Designing a minibinder against a bacterial GNAT family N-acetyltransferase

Target sequence: MLNPCDLPVHAVEVDGVLISTDRSLLDLQVVRDFLDASYWAEGITLEQVERQVGASLPFGLYLEGRMIGFCRVITDCTRWAMLCDVLVLDEFQGRGYGRRLVRTAMDHPELRDVNRWLLATKDAHGVYAPCGYEPLGKPEMWMERKLPKDGRRWR

Starting binder: SRRRSRIRRQLRRIRRRVKARGGSSSAARRILIILDILDRRLRRSDDPDDIRVIAAAARRAARLAAQL

This is the structural model for those sequences.
């Protein structure tokens, strides 16, 4: 099993809310349920979640023992980090938890040398702008390749 | 199951130790939160692999509590 980011556990607790990279605390079924309810990962399987979490640096957000949020970072811990799957349960949105989650991920001690953080968002730019994200300064330097219709990975 | 019951007893034991020794320190608060997470995971899962992971995490929590 390749794990490109095998870092010591990092955890921050403020006012009874824990954000932690400890994989043993993650309930992968809960993560799968969060992702299945999102517009970008509907239909994701537990096996796919296991692969994604295993290949990235996951952050669980916990209140009173309940996982109420999640994100993961795809990174080589040197030049690049992609912030993925930022999710907070609907009933806890609007209280700053998403921002705390994003800041904790970006402030990870072993990622301090990463100089480029990327994300894609459909309509949550106001969540990320306070964390220092801006639209791409030179979007013309970026290209994407999409697989044909039957190349979808989540079934 | 006997394994689940053993883990639950261990979690209760750790919680008592943390409350008796830890005061209001940030280390103690973090351990208590971890115990709440593990209790919830244990209630939700029948998967032997999950129970094995939870047991290992409980042992680590015990070591942290012993440092208080």
């Amino acid at each position: 099993m390749l794990n490109p980011c095998d870092l010591p556990v990092h955890a921050v607790e403020v006012d009874g809310v824990l954000i932690s990279t400890d994989r043993s605390l993650l309930d992968l079924q809960v993560v799968r349920d969060f992702l299945d309810a999102s517009y970008w990962a509907e239909g994701i399987t537990l096996e796919q979640v296991e692969r994604q979490v295993g290949a990235s640096l996951p952050f669980g957000l916990y209140l009173e023992g309940r996982m109420i949020g999640f994100c993961r970072v795809i990174t080589d811990c040197t030049r690049w980090a992609m912030l993925c799957d930022v999710l907070v349960l609907d009933e806890f949105q609007g209280r700053g938890y998403g921002r705390r989650l994003v800041r904790t991920a970006m402030d990870h001690p072993e990622l301090r040398d990463v100089n480029r953080w990327l994300l894609a968002t459909k309509d949550a730019h106001g969540v990320y702008a306070p964390c220092g994200y801006e639209p791409l300064g030179k979007p013309e330097m970026w290209m994407e390749r999409k697989l044909p219709k039957d190349g979808r990975r989540w079934r | 199951s006997r394994r689940r019951s053993r883990i639950r007893r261990q979690l209760r034991r750790i919680r008592r130790r943390v409350k008796a020794r830890g005061g209001s320190s940030s280390a103690a608060r973090r351990i208590l939160i971890i115990l709440d997470i593990l209790d919830r995971r244990l209630r939700r899962s029948d998967d032997p692999d999950d129970i094995r992971v939870i047991a290992a995490a409980a042992r680590r929590a015990a070591r942290l509590a012993a440092q208080l």

All structures and binding effects described here are predicted, and none has been measured.

1. What happens when the binder takes the substitution A57R? It is predicted to destabilize the complex greatly. A57, on helix 3, only grazes the target's S24, and with arginine there the binder cannot be placed reliably. A long, charged side chain may simply not fit.

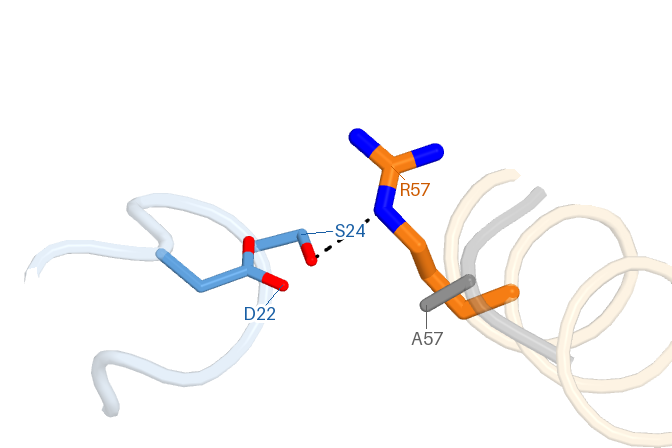
A57R beside target D22 and S24, with the old side chain gray, the new one orange and target residues blue. Each close-up shows one of several predicted models, with close polar atoms joined by dashes; a bond that most other predictions lack is treated as absent in the text.

2. How do I34V, I37V and L38D fare together? The calculation strongly disfavors them. All three original helix 2 residues rest on the target's L25, and I37 also meets its Y62 and G65. The variant has no dependable pose. Putting a charge against leucine is a plausible cause, though L38D is not tested alone.

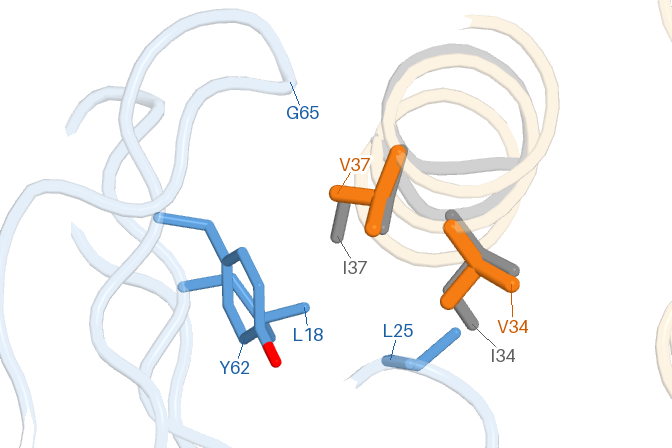
I37V and I34V overlaid on the earlier pose, with target L18, L25, Y62 and G65.

3. What about R29L, R40Y, R44H and R60P? The design ranks far lower, and its placement is uncertain. R29 and R44 give up salt bridges to target E13 and D27, R40 its contact with target R66, and R60 its hydrogen bond to target S24. Proline may also distort helix 3.

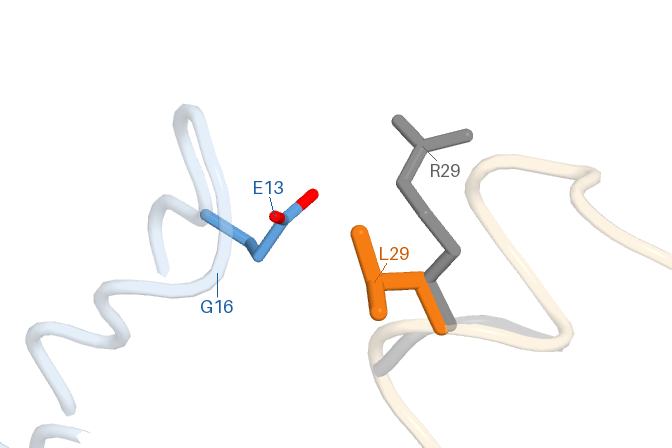
R29L overlaid on the earlier pose, with target E13 and G16.

4. Where do R40K, R41A and R60K lead? The predicted effect is strongly negative, with no clear binding mode. R41 hydrogen-bonds to the backbone of target S24 and lies against L25 and L26, which alanine is too short to reproduce. The lysines keep their charge but lack arginine's broad hydrogen-bonding group.

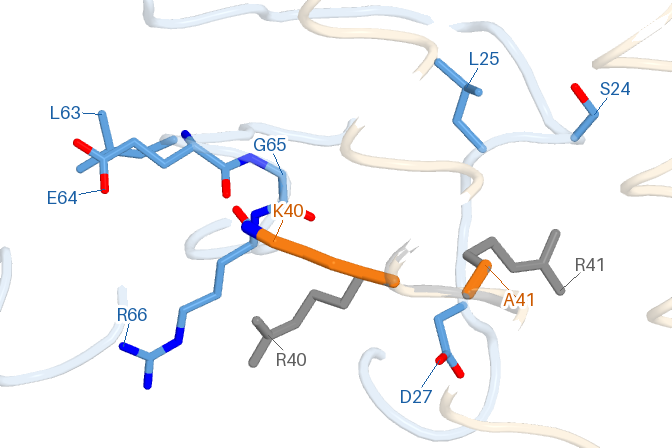
R41A and R40K overlaid on the earlier pose, with target S24, L25, D27 and L63 through R66.

5. What do I33V, D36E, I37E and R60V do? The modelled interface deteriorates sharply, and the binder sits differently. Positions 33, 36 and 37 lose steady contact with the target, while V60 takes over I37's place on target L25, Y62 and G65. That patch seems to prefer a nonpolar side chain to glutamate.

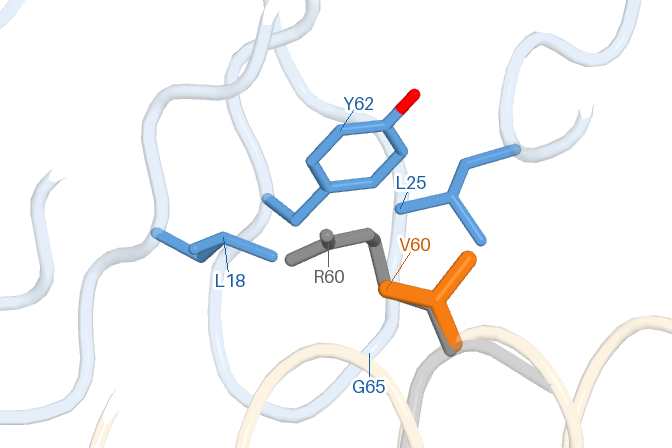
R60V with target L18, L25, Y62 and G65, the old binder overlaid on the new pose.

6. How does the binder respond to R29E, R41K, R44K and V53A? It ranks far lower and has no reliable pose. Glutamate at 29 would repel target E13, its former salt-bridge partner. The other substitutions alter residues that meet target S24 through D27, so blame cannot be assigned singly.

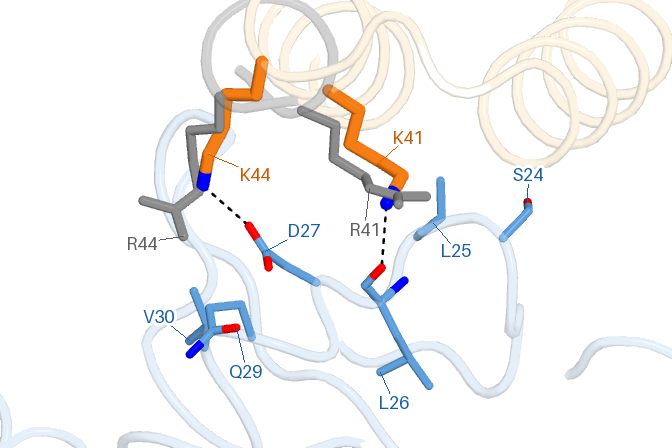
R41K and R44K with target S24 through D27, Q29 and V30.

7. R40D reverses a charge, so what follows? It is strongly disfavored by the calculation. R40 lies against the target's R66 despite their like charges, and aspartate might seem a natural partner. Yet D40 only brushes target G65, and the binder's R41 comes off target L25 and L26. Reach may matter more here than charge.

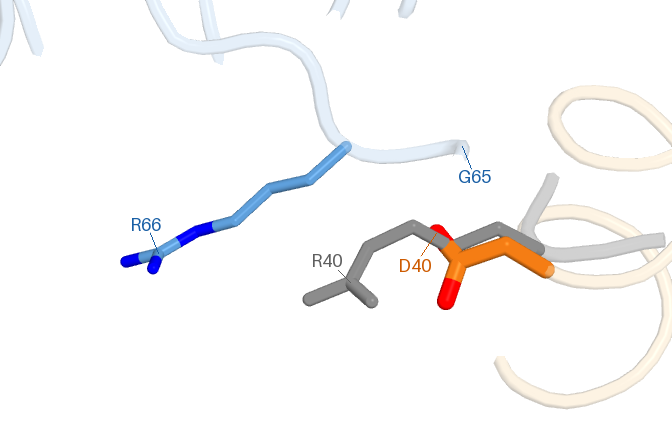
R40D with target G65 and R66.

8. What comes of I33A, I37V and R40Y? The modelled interface improves, making this the running best. Y40 lies across target G65 and R66, plausibly keeping arginine's reach without its repulsion. V37 retains all of I37's partners, A33 keeps target L18 but releases E13 and G16, and the binder's R30 gains target A11. R41's packing on target L25 and L26 and R44's salt bridge are lost. No single substitution can take the credit.

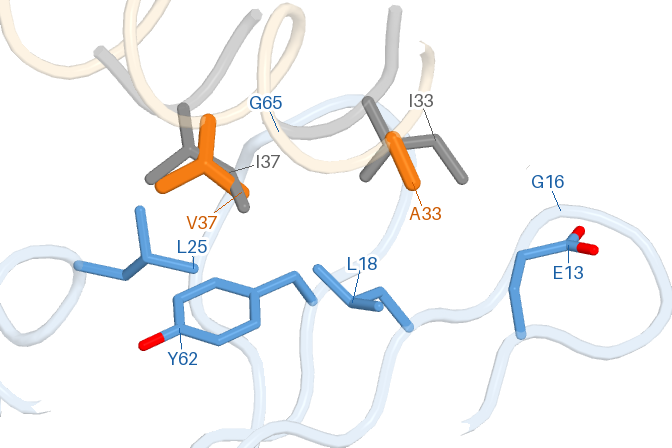
I37V and I33A with target E13, G16, L18, L25, Y62 and G65.

9. How do R29M, Y40L and R60Q compare with that running best? They are predicted to destabilize the complex severely, leaving the pose unresolved. Methionine cannot form R29's salt bridge to target E13, leucine lacks the ring that covers target G65 and R66, and glutamine may not preserve R60's hydrogen bond to target S24.

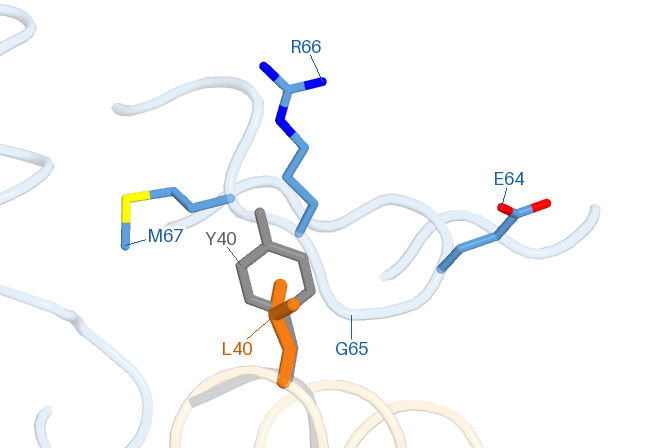
Y40L overlaid on the earlier pose, with target E64 through M67.

10. And I34T on its own? The predicted effect is positive, and this becomes the running best. Threonine, branched like isoleucine but smaller and more polar, still rests on target L25. The binder's R30 loses a contact with target E13. These contacts do not explain the gain.

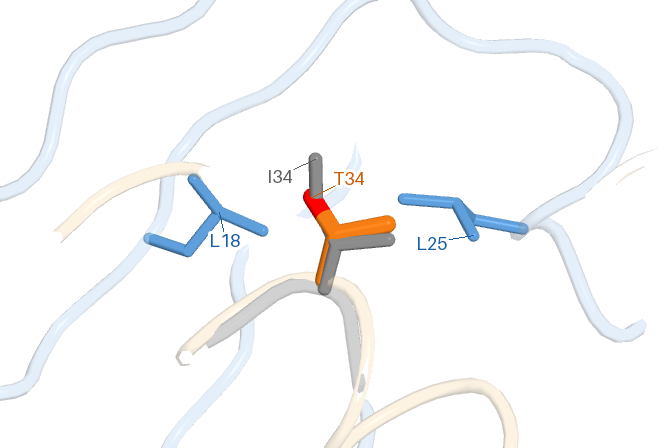
I34T with target L18 and L25.

11. What is the result of T34M, V37Y and R41Y? The calculation disfavors them heavily and finds no trustworthy placement. T34 and V37 are compact residues on target L25, so larger ones may crowd it. Tyrosine also replaces an arginine that now hydrogen-bonds to the backbone of both S24 and L26 on the target.

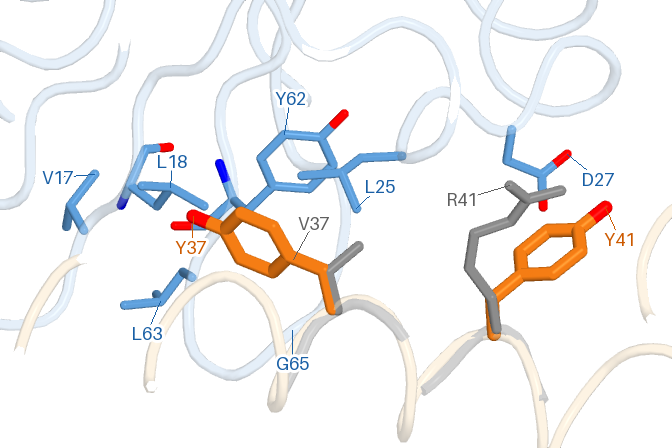
R41Y and V37Y overlaid on the earlier pose, with target residues including L25, D27, Y62 and G65.

12. How do A33F, L38F, R41H and R60H turn out? The design ranks far lower, without a settled pose. The phenylalanines add bulk against target L18 and L25. The histidines are shorter than arginine and mostly uncharged, which probably costs R41's backbone bonds and R60's links to target S24 and, in the running best, D22.

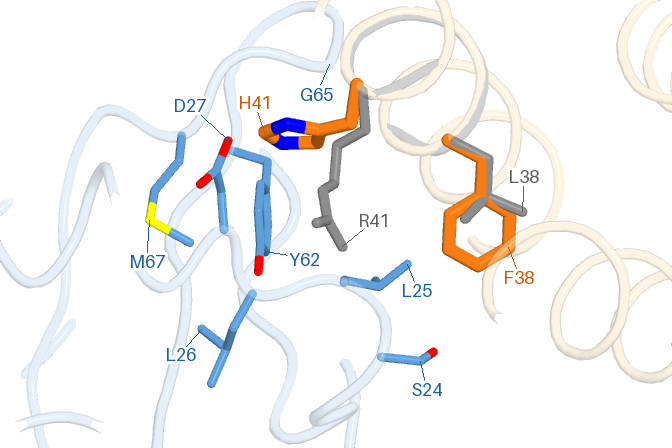
R41H and L38F overlaid on the earlier pose, with target residues including S24 through D27.

13. What difference does Y40M make? The predicted effect is roughly neutral, so Y40 stays. Methionine touches target G65 but not R66. Meanwhile R41 trades packing on target D27 for L25, and R44 recovers its salt bridge to D27, perhaps compensating. A ring at 40 appears not to be essential.

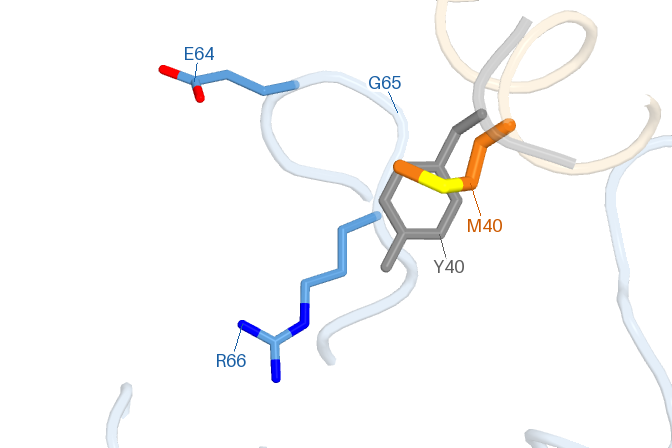
Y40M with target E64, G65 and R66.

14. What happens with L38A, R41Y and R60N? The modelled interface deteriorates badly, and no pose is convincing. Alanine offers target L25 less surface than L38 does, and the two arginines that hydrogen-bond around target S24 are again removed together, so their separate roles remain unclear.

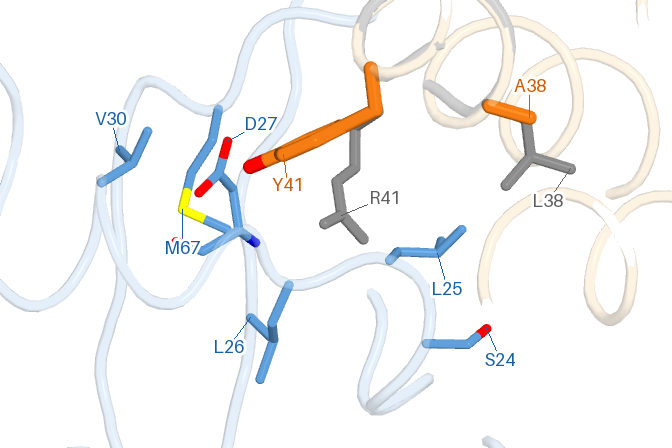
R41Y and L38A overlaid on the earlier pose, with target S24 through D27, V30 and M67.

15. Where do S5R, R30T, D50T and L64Q leave the design? They are predicted to stabilize the complex and are carried into the running best. T30 touches target A11 as R30 did, and R41 regains target L25. Binder positions 5, 50 and 64 make no steady target contact before or after, so the contacts say little about which substitution helps.

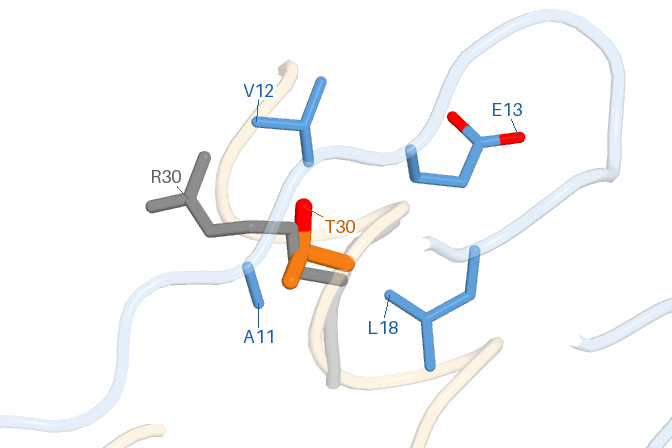
R30T with target A11, V12, E13 and L18.

16. What do R29S, A33G, D36L and L38I bring? The design ranks lower. L36 packs against target E64, which D36 only grazed, but S29 loses the salt bridge to target E13. G33 and I38 scarcely reach target L18 and L25, respectively, and R41 slips off L25. One firmer contact apparently cannot offset several weaker ones.

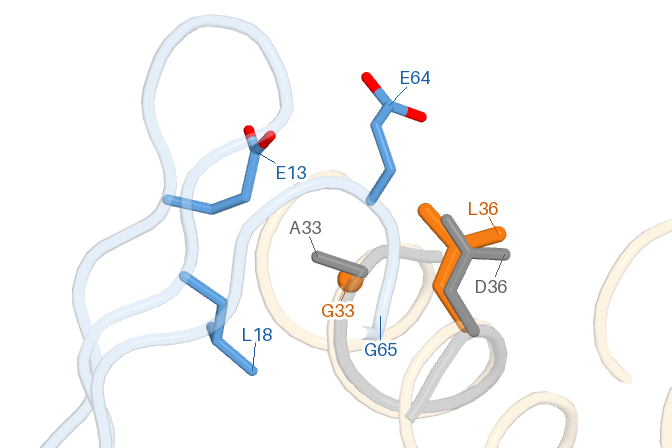
D36L and A33G with target E13, L18, E64 and G65.

The best design overall comes from trial 15 and ranks far higher than the start. Its interface is predicted with confidence, and it carries S5R, R30T, I33A, I34T, I37V, R40Y, D50T and L64Q.

Final binder: SRRRRRIRRQLRRIRRRVKARGGSSSAARTILATLDVLDYRLRRSDDPDTIRVIAAAARRAARQAAQL

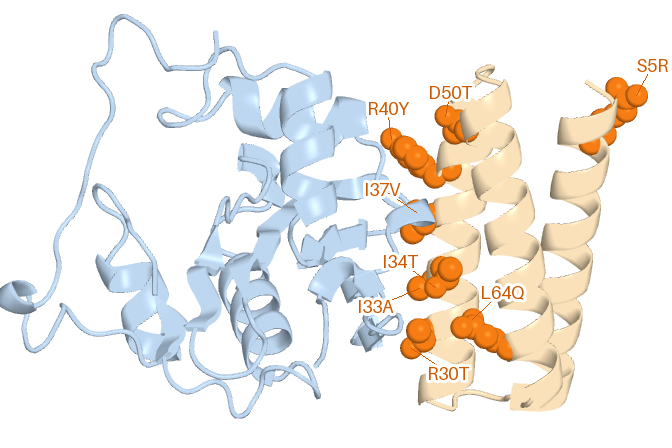
The final complex, with the target pale blue, the binder pale orange and side chains that differ from the start as orange spheres.

What, then, does this target want? The predictions favor a helix that presents compact T34 and V37, along with L38, to the target's L25, with V37 also meeting Y62 and G65. Small T30 and A33 suffice against target A11 and L18, and V53 rests on target S24. Beside target G65, position 40 does well with a large, uncharged side chain, either tyrosine or methionine.

The predictions also favor keeping three arginines: R29 for target E13, R41 for the backbone of target S24 and L26, and R60 for target D22 and S24. Every design replacing one ranks lower, though always with other substitutions present. The clearest things to avoid are arginine at 57 and aspartate at 40, each disfavored alone. On the weaker evidence of combined substitutions, the predictions also argue against acidic residues at 37 or 38 and aromatic bulk facing target L18 and L25.